# Interface edits in a minibinder against an OsmC/Ohr family protein

## The starting design

The starting design is a 91-residue minibinder that lays its second helix across a largely helical surface of a bacterial OsmC/Ohr family protein.

Target: MVEAKLKWTGGIRFEGESLFGHKIVTDGALSAGGDESGYKPTELLMFALAGCTGVDVVTILNKMRQEVTGIEIEVKGQQPEQFPKPFNRIEIKYTFRGKKLDRDKIKQAVHLSEEKYCSVSQTLKGIANIISTVEIIEE

Starting design: SSNFSFEQLQDMHRDLMAEAEDLIAEAHRREAADSDVFWGLSMQIDPLIIDMQMYVGDAGASDYEKREIEMMIQESRRIPDRMAATVRRYQ

Predicted structure:
Amino acid sequence: MVEAKLKWTGGIRFEGESLFGHKIVTDGALSAGGDESGYKPTELLMFALAGCTGVDVVTILNKMRQEVTGIEIEVKGQQPEQFPKPFNRIEIKYTFRGKKLDRDKIKQAVHLSEEKYCSVSQTLKGIANIISTVEIIEE
Amino acid sequence: SSNFSFEQLQDMHRDLMAEAEDLIAEAHRREAADSDVFWGLSMQIDPLIIDMQMYVGDAGASDYEKREIEMMIQESRRIPDRMAATVRRYQ
């Protein structure tokens, strides 16, 4: 069971507490009447996707004994110009840094996350076309 | 190519199969399945299968080693299905 609870704190700002006891704040852009005092709600979905697949790929690559020294995950979501504006295309760029990295193993780890382990990716695939790319930087 | 020797893959497979059997048996005794525990086990089994597949594709692996690894892959693939069924049963 995964749950979230937010309490309105004025304006278009909300506060809550994560499963692990961390404070979370959502707000809007100044142009939308917010104060930029927290995350935009839509960017939290992009962070959730990046974090979910990040946990998977780190875990899998450690089991494959890949010596990864850095991982960056960039997620870009596209929306239509007019409402309703669901994300219809999402691009995930993985950048792996490390020593003697095996490109096939890294691609398999990403594949396992996207096709099996990442609940956020599996949830979004019903509506969004999700495209991933992998960059490997040998150190 | 594989980061692991044939003997390392055999050891990893044996240890992981034993852990999987223990976890499945415990879930049945408790009549409860913790999906996070089974997620963790699947995250160990799937990479091992990939490493074994890469070993079978290695030009240096003997026909004997390839056949043994292929049997271990088949055995390993049955465990994830059993874990998924166990999770569904006790959800």
């Amino acid at each position: 069971m995964v749950e979230a609870k937010l309490k309105w704190t004025g304006g278009i700002r909300f506060e809550g507490e994560s499963l692990f006891g961390h404070k979370i704040v959502t707000d809007g852009a100044l142009s939308a009447g917010g104060d930029e005092s927290g995350y935009k709600p839509t960017e939290l979905l992009m962070f959730a996707l990046a974090g979910c697949t990040g946990v998977d790929v780190v875990t899998i690559l450690n089991k494959m004994r890949q010596e990864v020294t850095g991982i960056e995950i960039e997620v870009k979501g596209q929306q239509p110009e007019q409402f309703p504006k669901p994300f219809n295309r999402i691009e995930i760029k993985y950048t792996f840094r490390g020593k003697k990295l095996d490109r096939d193993k890294i691609k398999q780890a990403v594949h396992l996350s996207e096709e099996k382990y990442c609940s956020v990716s599996q949830t979004l695939k019903g509506i969004a076309n999700i495209i991933s790319t992998v960059e490997i930087i040998e150190e | 190519s594989s980061n692991f020797s044939f003997e390392q893959l055999q050891d990893m497979h044996r240890d992981l199969m034993a852990e999987a059997e223990d976890l499945i048996a415990e879930a049945h005794r408790r009549e409860a399945a913790d999906s996070d525990v089974f997620w963790g086990l699947s995250m160990q089994i799937d990479p091992l299968i990939i490493d074994m597949q890469m070993y079978v594709g290695d030009a240096g692996a003997s026909d004997y080693e390839k056949r043994e690894i292929e049997m271990m892959i088949q055995e390993s693939r049955r465990i994830p299905d059993r874990m998924a069924a166990t999770v569904r049963r006790y959800q």

At one end of this helix, binder W39, S42, M43 and D46 surround target Y117. Binder P47 and I50 cover a hydrophobic patch formed by target I60, M64 and L112, while binder D51, M54 and the N-terminal loop approach target K105. All structures described here, and every gain, loss or lack of change, are computed estimates rather than measurements.

## The N-terminal loop and helix 3

Trial 1 makes the edit N3→D, replacing an asparagine that hydrogen-bonds to target K105 and the backbone of target M64 and R65. The variant is predicted to bind worse, so the start remains the working design. It cannot be placed reliably on the target, possibly because aspartate cannot donate the amide's hydrogen bonds.

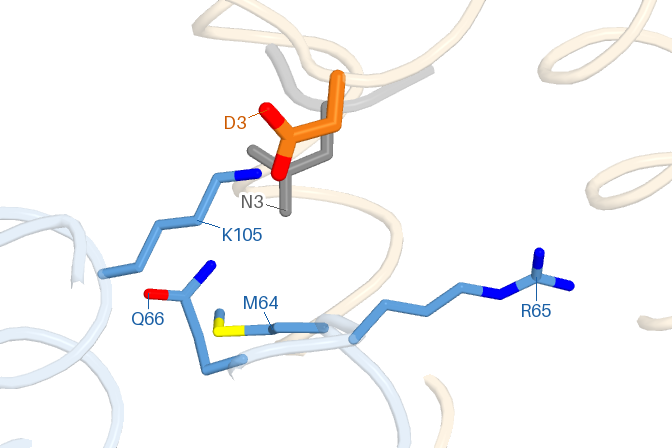
N3→D is overlaid on the earlier pose, with the old side chain gray, the new one orange, and target M64, R65, Q66 and K105 blue. These views use one predicted model apiece and draw its polar contacts as dashes; some don't hold up in repeat predictions, and the text doesn't count them.

Trial 2 tests P80→L in helix 3, where the proline has no consistent target contact. The result is a predicted gain, and the edit is kept. Leucine only grazes target K116, but binder W39 now meets that lysine and M43 gains a backbone hydrogen bond to target Y117, while binder N3 loses its bond to target M64. Removing proline probably regularizes the helix.

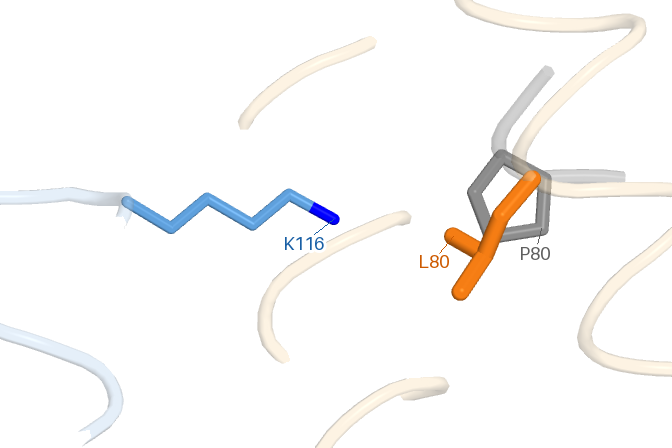
P80→L is shown beside target K116.

Trial 3 combines N3→D/W39→K; the asparagine bonds to target K105, and the tryptophan rests against target K116 and Y117. The pair is predicted to be neutral and is not retained. D3 forms a salt bridge with target K105 and a hydrogen bond to target Q66, while K39 lies against target Y117. New polar contacts may offset lost aromatic packing.

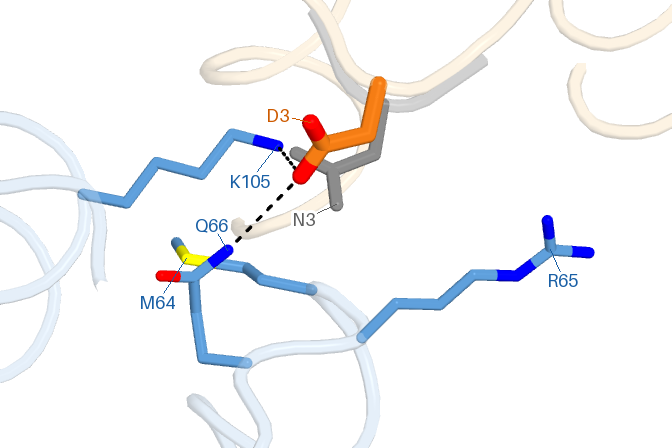
N3→D is shown with target M64, R65, Q66 and K105.

## The central face of helix 2

Trial 4, N3→D/W39→K/I50→F, repeats that pair and also replaces an isoleucine touching target M64, Q108 and L112. A predicted loss leaves the working design unchanged. D3 and K39 pair with target K105 and D56, respectively, but F50 leaves target L112 for D104 and K105, and binder P47 and M54 lose contacts. Comparison with trial 3 implicates phenylalanine, whose ring is probably too bulky here.

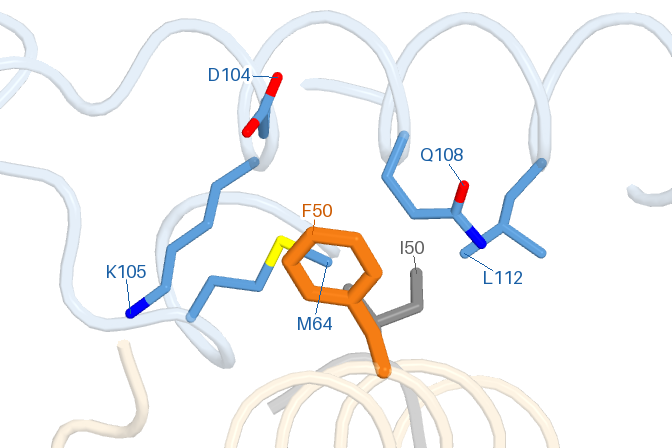
I50→F is shown among target M64, D104, K105, Q108 and L112.

Trial 5 introduces S1→A/S42→R. Binder S1 brushes target D102 and K105, while S42 sits against target Y117 and shares a backbone hydrogen bond with it. The combination is predicted to be deleterious and is dropped. No dependable pose emerges; arginine may crowd the tyrosine, although neither edit is tested alone.

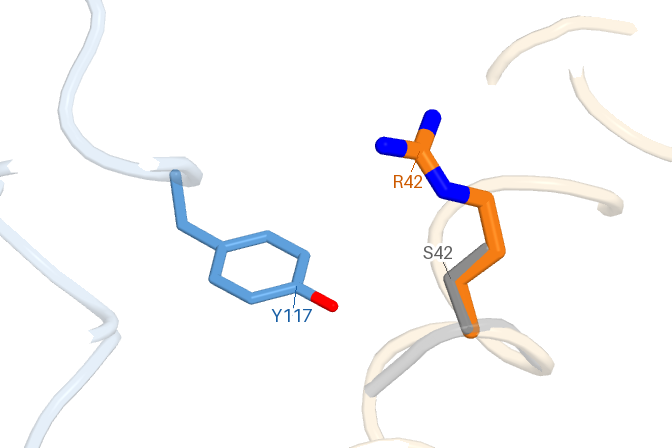
S42→R is shown beside target Y117.

Trial 6 makes N3→D/P47→V/G57→R. Binder N3 bonds to target K105, P47 contacts target I60, K63 and M64, and G57 has no regular partner. This variant is predicted to bind better and becomes the working design. D3 pairs with target K105, V47 covers target K63 and M64, and R57 just reaches target Q108. Binder W39 shifts from target K116 to T59, and binder I50 and D51 release target L112 and K105, respectively. Removing proline from the binding helix plausibly helps, but the credit cannot be assigned to one edit.

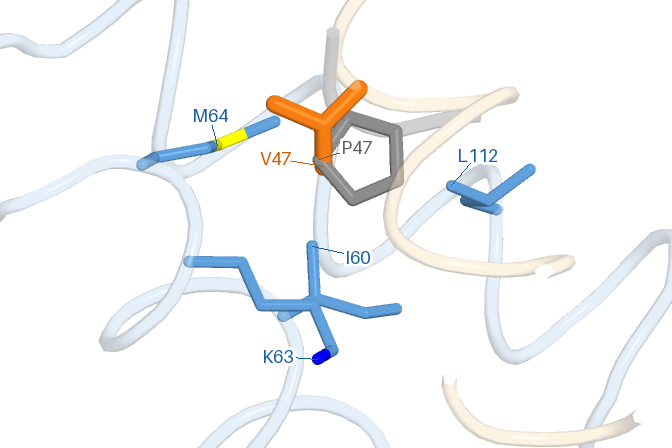
P47→V is shown with target I60, K63, M64 and L112.

Trial 7 tests D46→V/L80→Y. The aspartate touches target L112, forms a salt bridge with K116 and hydrogen-bonds to Y117, whereas the leucine only skims target K116. The predicted loss is large, and both edits are discarded. V46 retains only target L112, and Y80 makes marginal contact with target K116 and Y117. Loss of the carboxylate's polar interactions is the likelier cause.

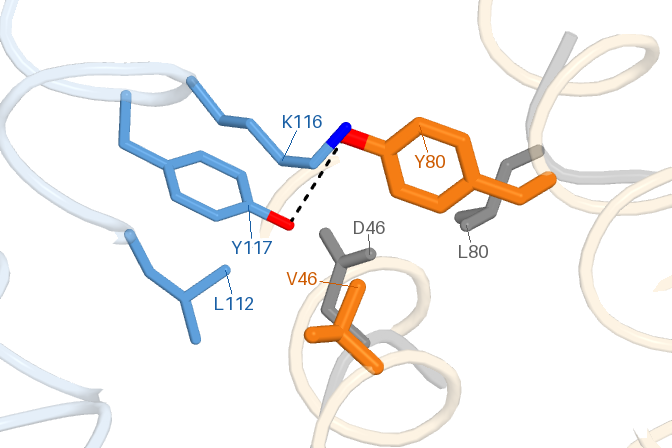
D46→V/L80→Y is shown with target L112, K116 and Y117.

## Around target K63 and R65

Trial 8 applies Q44→D to a glutamine lying against target K63. The edit is predicted to be beneficial and is carried forward. D44 forms a salt bridge with that lysine, suggesting that a complementary charge serves better here than a neutral amide.

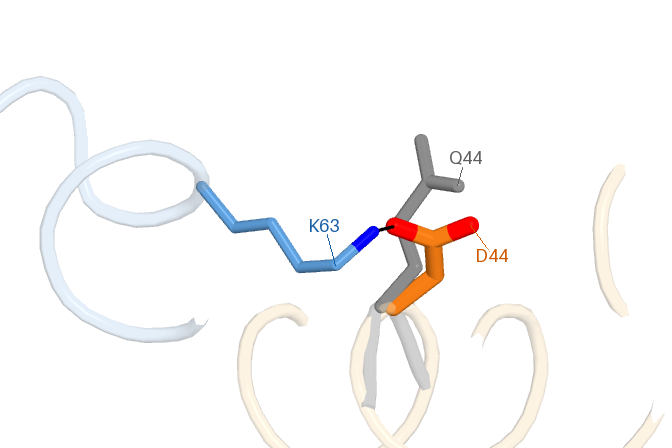
Q44→D is shown beside target K63.

Trial 9, D44→N/V47→R/R57→L, alters that salt bridge, the valine on target K63 and M64, and an arginine now paired with target D104. The variant is predicted to bind far worse and is set aside. Its pose is uncertain, but removing two charge pairs while placing a positive charge near target K63 could account for the result.

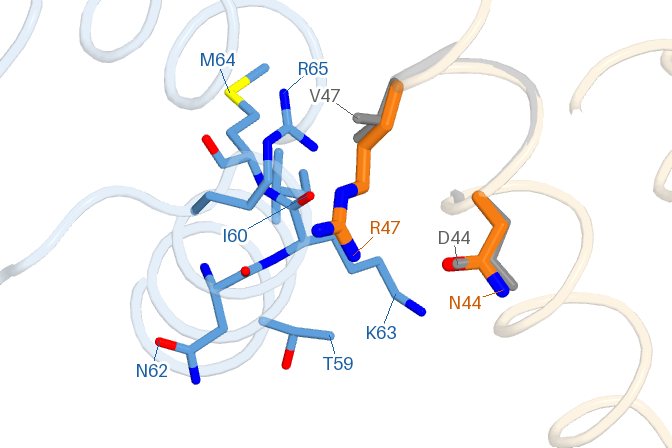
D44→N/V47→R is overlaid on the earlier pose near target T59, I60, N62, K63, M64 and R65.

Trial 10 makes D51→E, lengthening an acid that currently pairs with target R65. Predicted binding is worse, so aspartate stays. E51 pairs with target K105 instead. Although binder S1 gains a backbone hydrogen bond to target D102, binder D3 loses target R65 and S42 loses a hydrogen bond to target Y117. The extra reach appears to disturb the polar network.

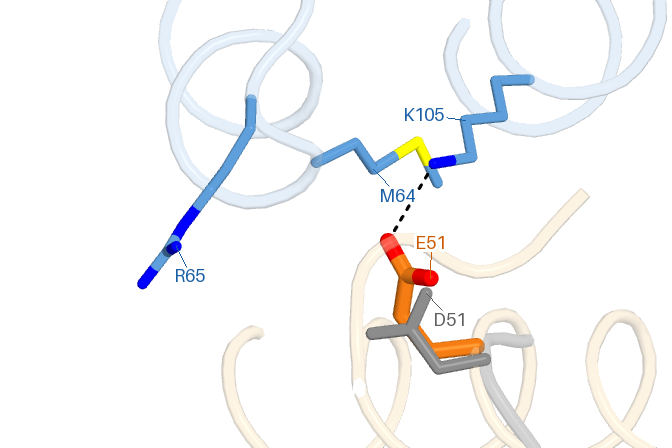
D51→E is shown with target M64, R65 and K105.

## Helix 2 around target Y117

Trial 11 tests I45→F at a position with no persistent target contact. Predicted binding is essentially unchanged, and isoleucine is retained. Phenylalanine also finds no partner on the target, which probably explains the indifference.

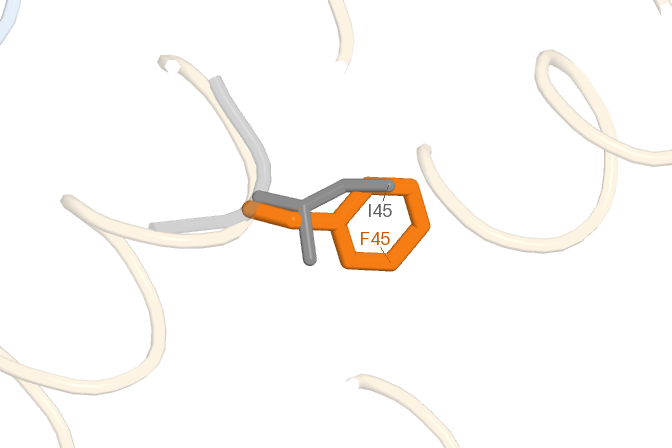
I45→F is shown with no target residue close enough to draw.

Trial 12 introduces M43→R/D46→L. The methionine spans target D56, T59, I60, K63 and Y117, and the aspartate engages target L112, K116 and Y117. The pair is predicted to be strongly deleterious and is rejected. Without a reliable pose, the explanation is tentative: it puts a charge into a packed site and, like trial 7, removes the carboxylate.

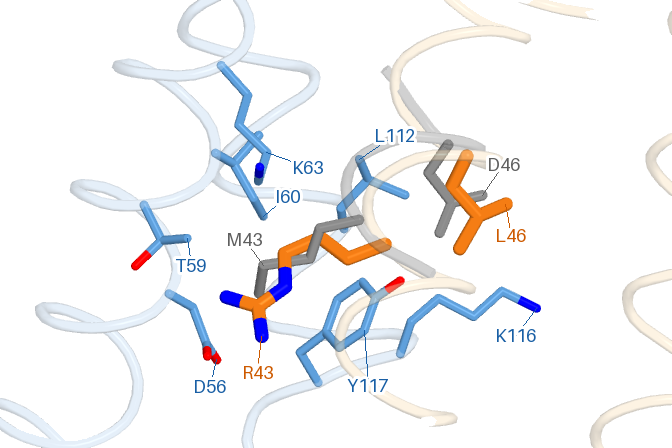
M43→R/D46→L is shown with target D56, T59, I60, K63, L112, K116 and Y117.

Trial 13 makes W39→K alone, with the tryptophan now against target V55, T59 and Y117. The edit brings a predicted gain and joins the working design. K39 keeps contact with target Y117 and forms a salt bridge with target D56, although binder S42 loses a hydrogen bond to the tyrosine. The bridge probably supplies the benefit: it is absent in neutral trial 3 and may be outweighed by I50→F in trial 4.

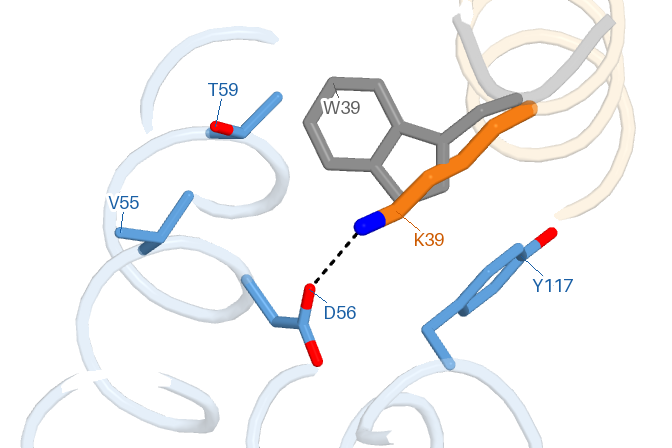
W39→K is shown with target V55, D56, T59 and Y117.

## The polar margins and target Q108

Trial 14, D51→N/M54→Q, replaces an acid paired with target R65 and a methionine resting on target K105. The outcome is a predicted loss, and neither edit is kept. Both amides make only glancing contacts, and binder D3 also loses its bridge to target R65. Lost charge and lost packing may both contribute.

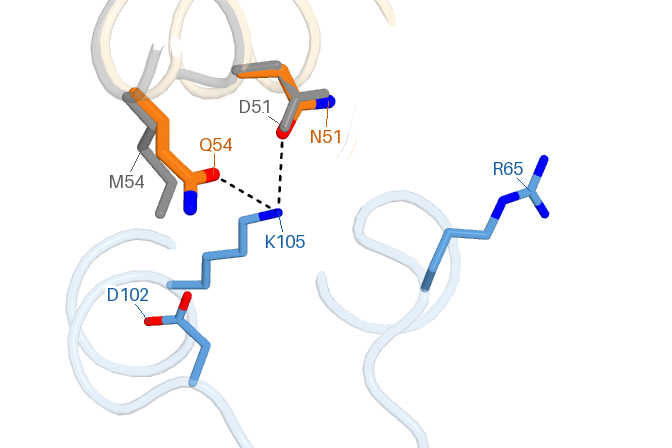
D51→N/M54→Q is shown with target R65, D102 and K105.

Trial 15 combines G40→D/L80→G. The glycine has a backbone hydrogen bond with target K63, and the leucine lightly touches target K116. The variant is predicted to bind better, and both edits are adopted. D40 forms a salt bridge with target K63, G80 has no lasting target contact, and binder S42 regains its hydrogen bond to target Y117. The added acid is the likelier contributor, though it is not isolated.

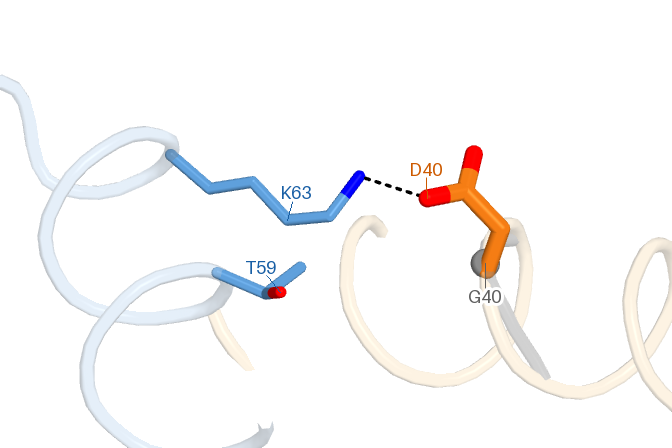
G40→D is shown with target T59 and K63.

Trial 16 applies I50→T to an isoleucine now touching target Q108. The edit is predicted to be neutral, and isoleucine stays. T50 contacts target M64 and Q108, suggesting that a smaller branched side chain fits this partly polar site about equally well.

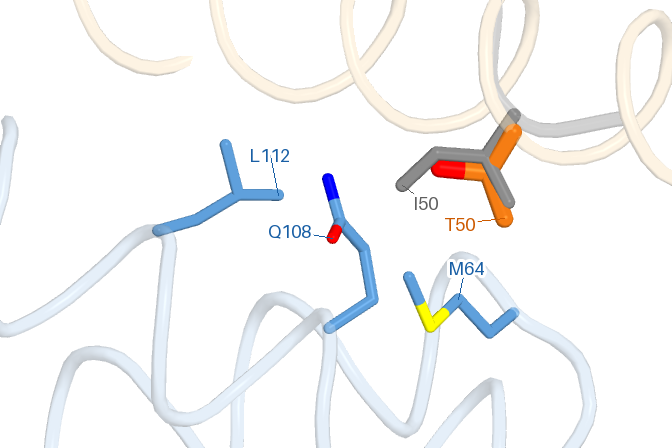
I50→T is shown with target M64, Q108 and L112.

## The interface as a whole

The best design comes from trial 15. It carries N3→D/W39→K/G40→D/Q44→D/P47→V/G57→R/P80→G and is predicted to bind far better than the start, with a confidently modelled interface.

Final design: SSDFSFEQLQDMHRDLMAEAEDLIAEAHRREAADSDVFKDLSMDIDVLIIDMQMYVRDAGASDYEKREIEMMIQESRRIGDRMAATVRRYQ

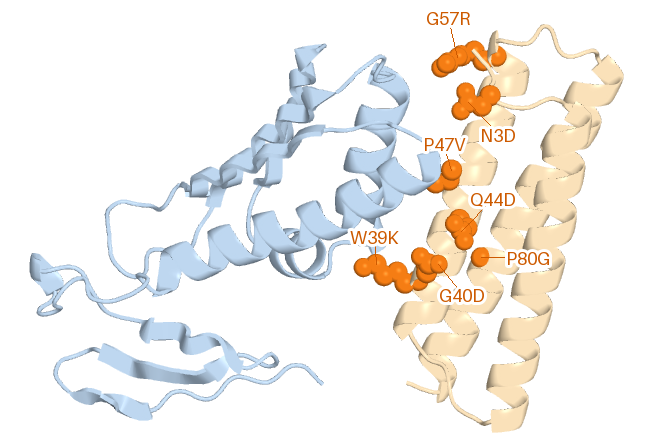
The final complex shows the target in pale blue, the binder in pale orange and side chains that differ from the start as orange spheres.

The predictions favor a helix that gathers a small S42, a hydrophobic M43 and an acidic D46 around target Y117, although the evidence for each comes from combined edits. Compact side chains suit binder positions 47 and 50, near target M64 and Q108, and binder M54 adds packing against target K105.

Around this core, they favor complementary charges: binder D40 and D44 for target K63, binder D3 and D51 for the target's R65 and K105 region, binder K39 for target D56, and binder R57 for target D104. They disfavor proline in the binder's helices, phenylalanine at position 50 and a longer acid at 51. Less certainly, they also disfavor arginine at binder positions 42, 43 and 47, and a hydrophobic replacement for D46.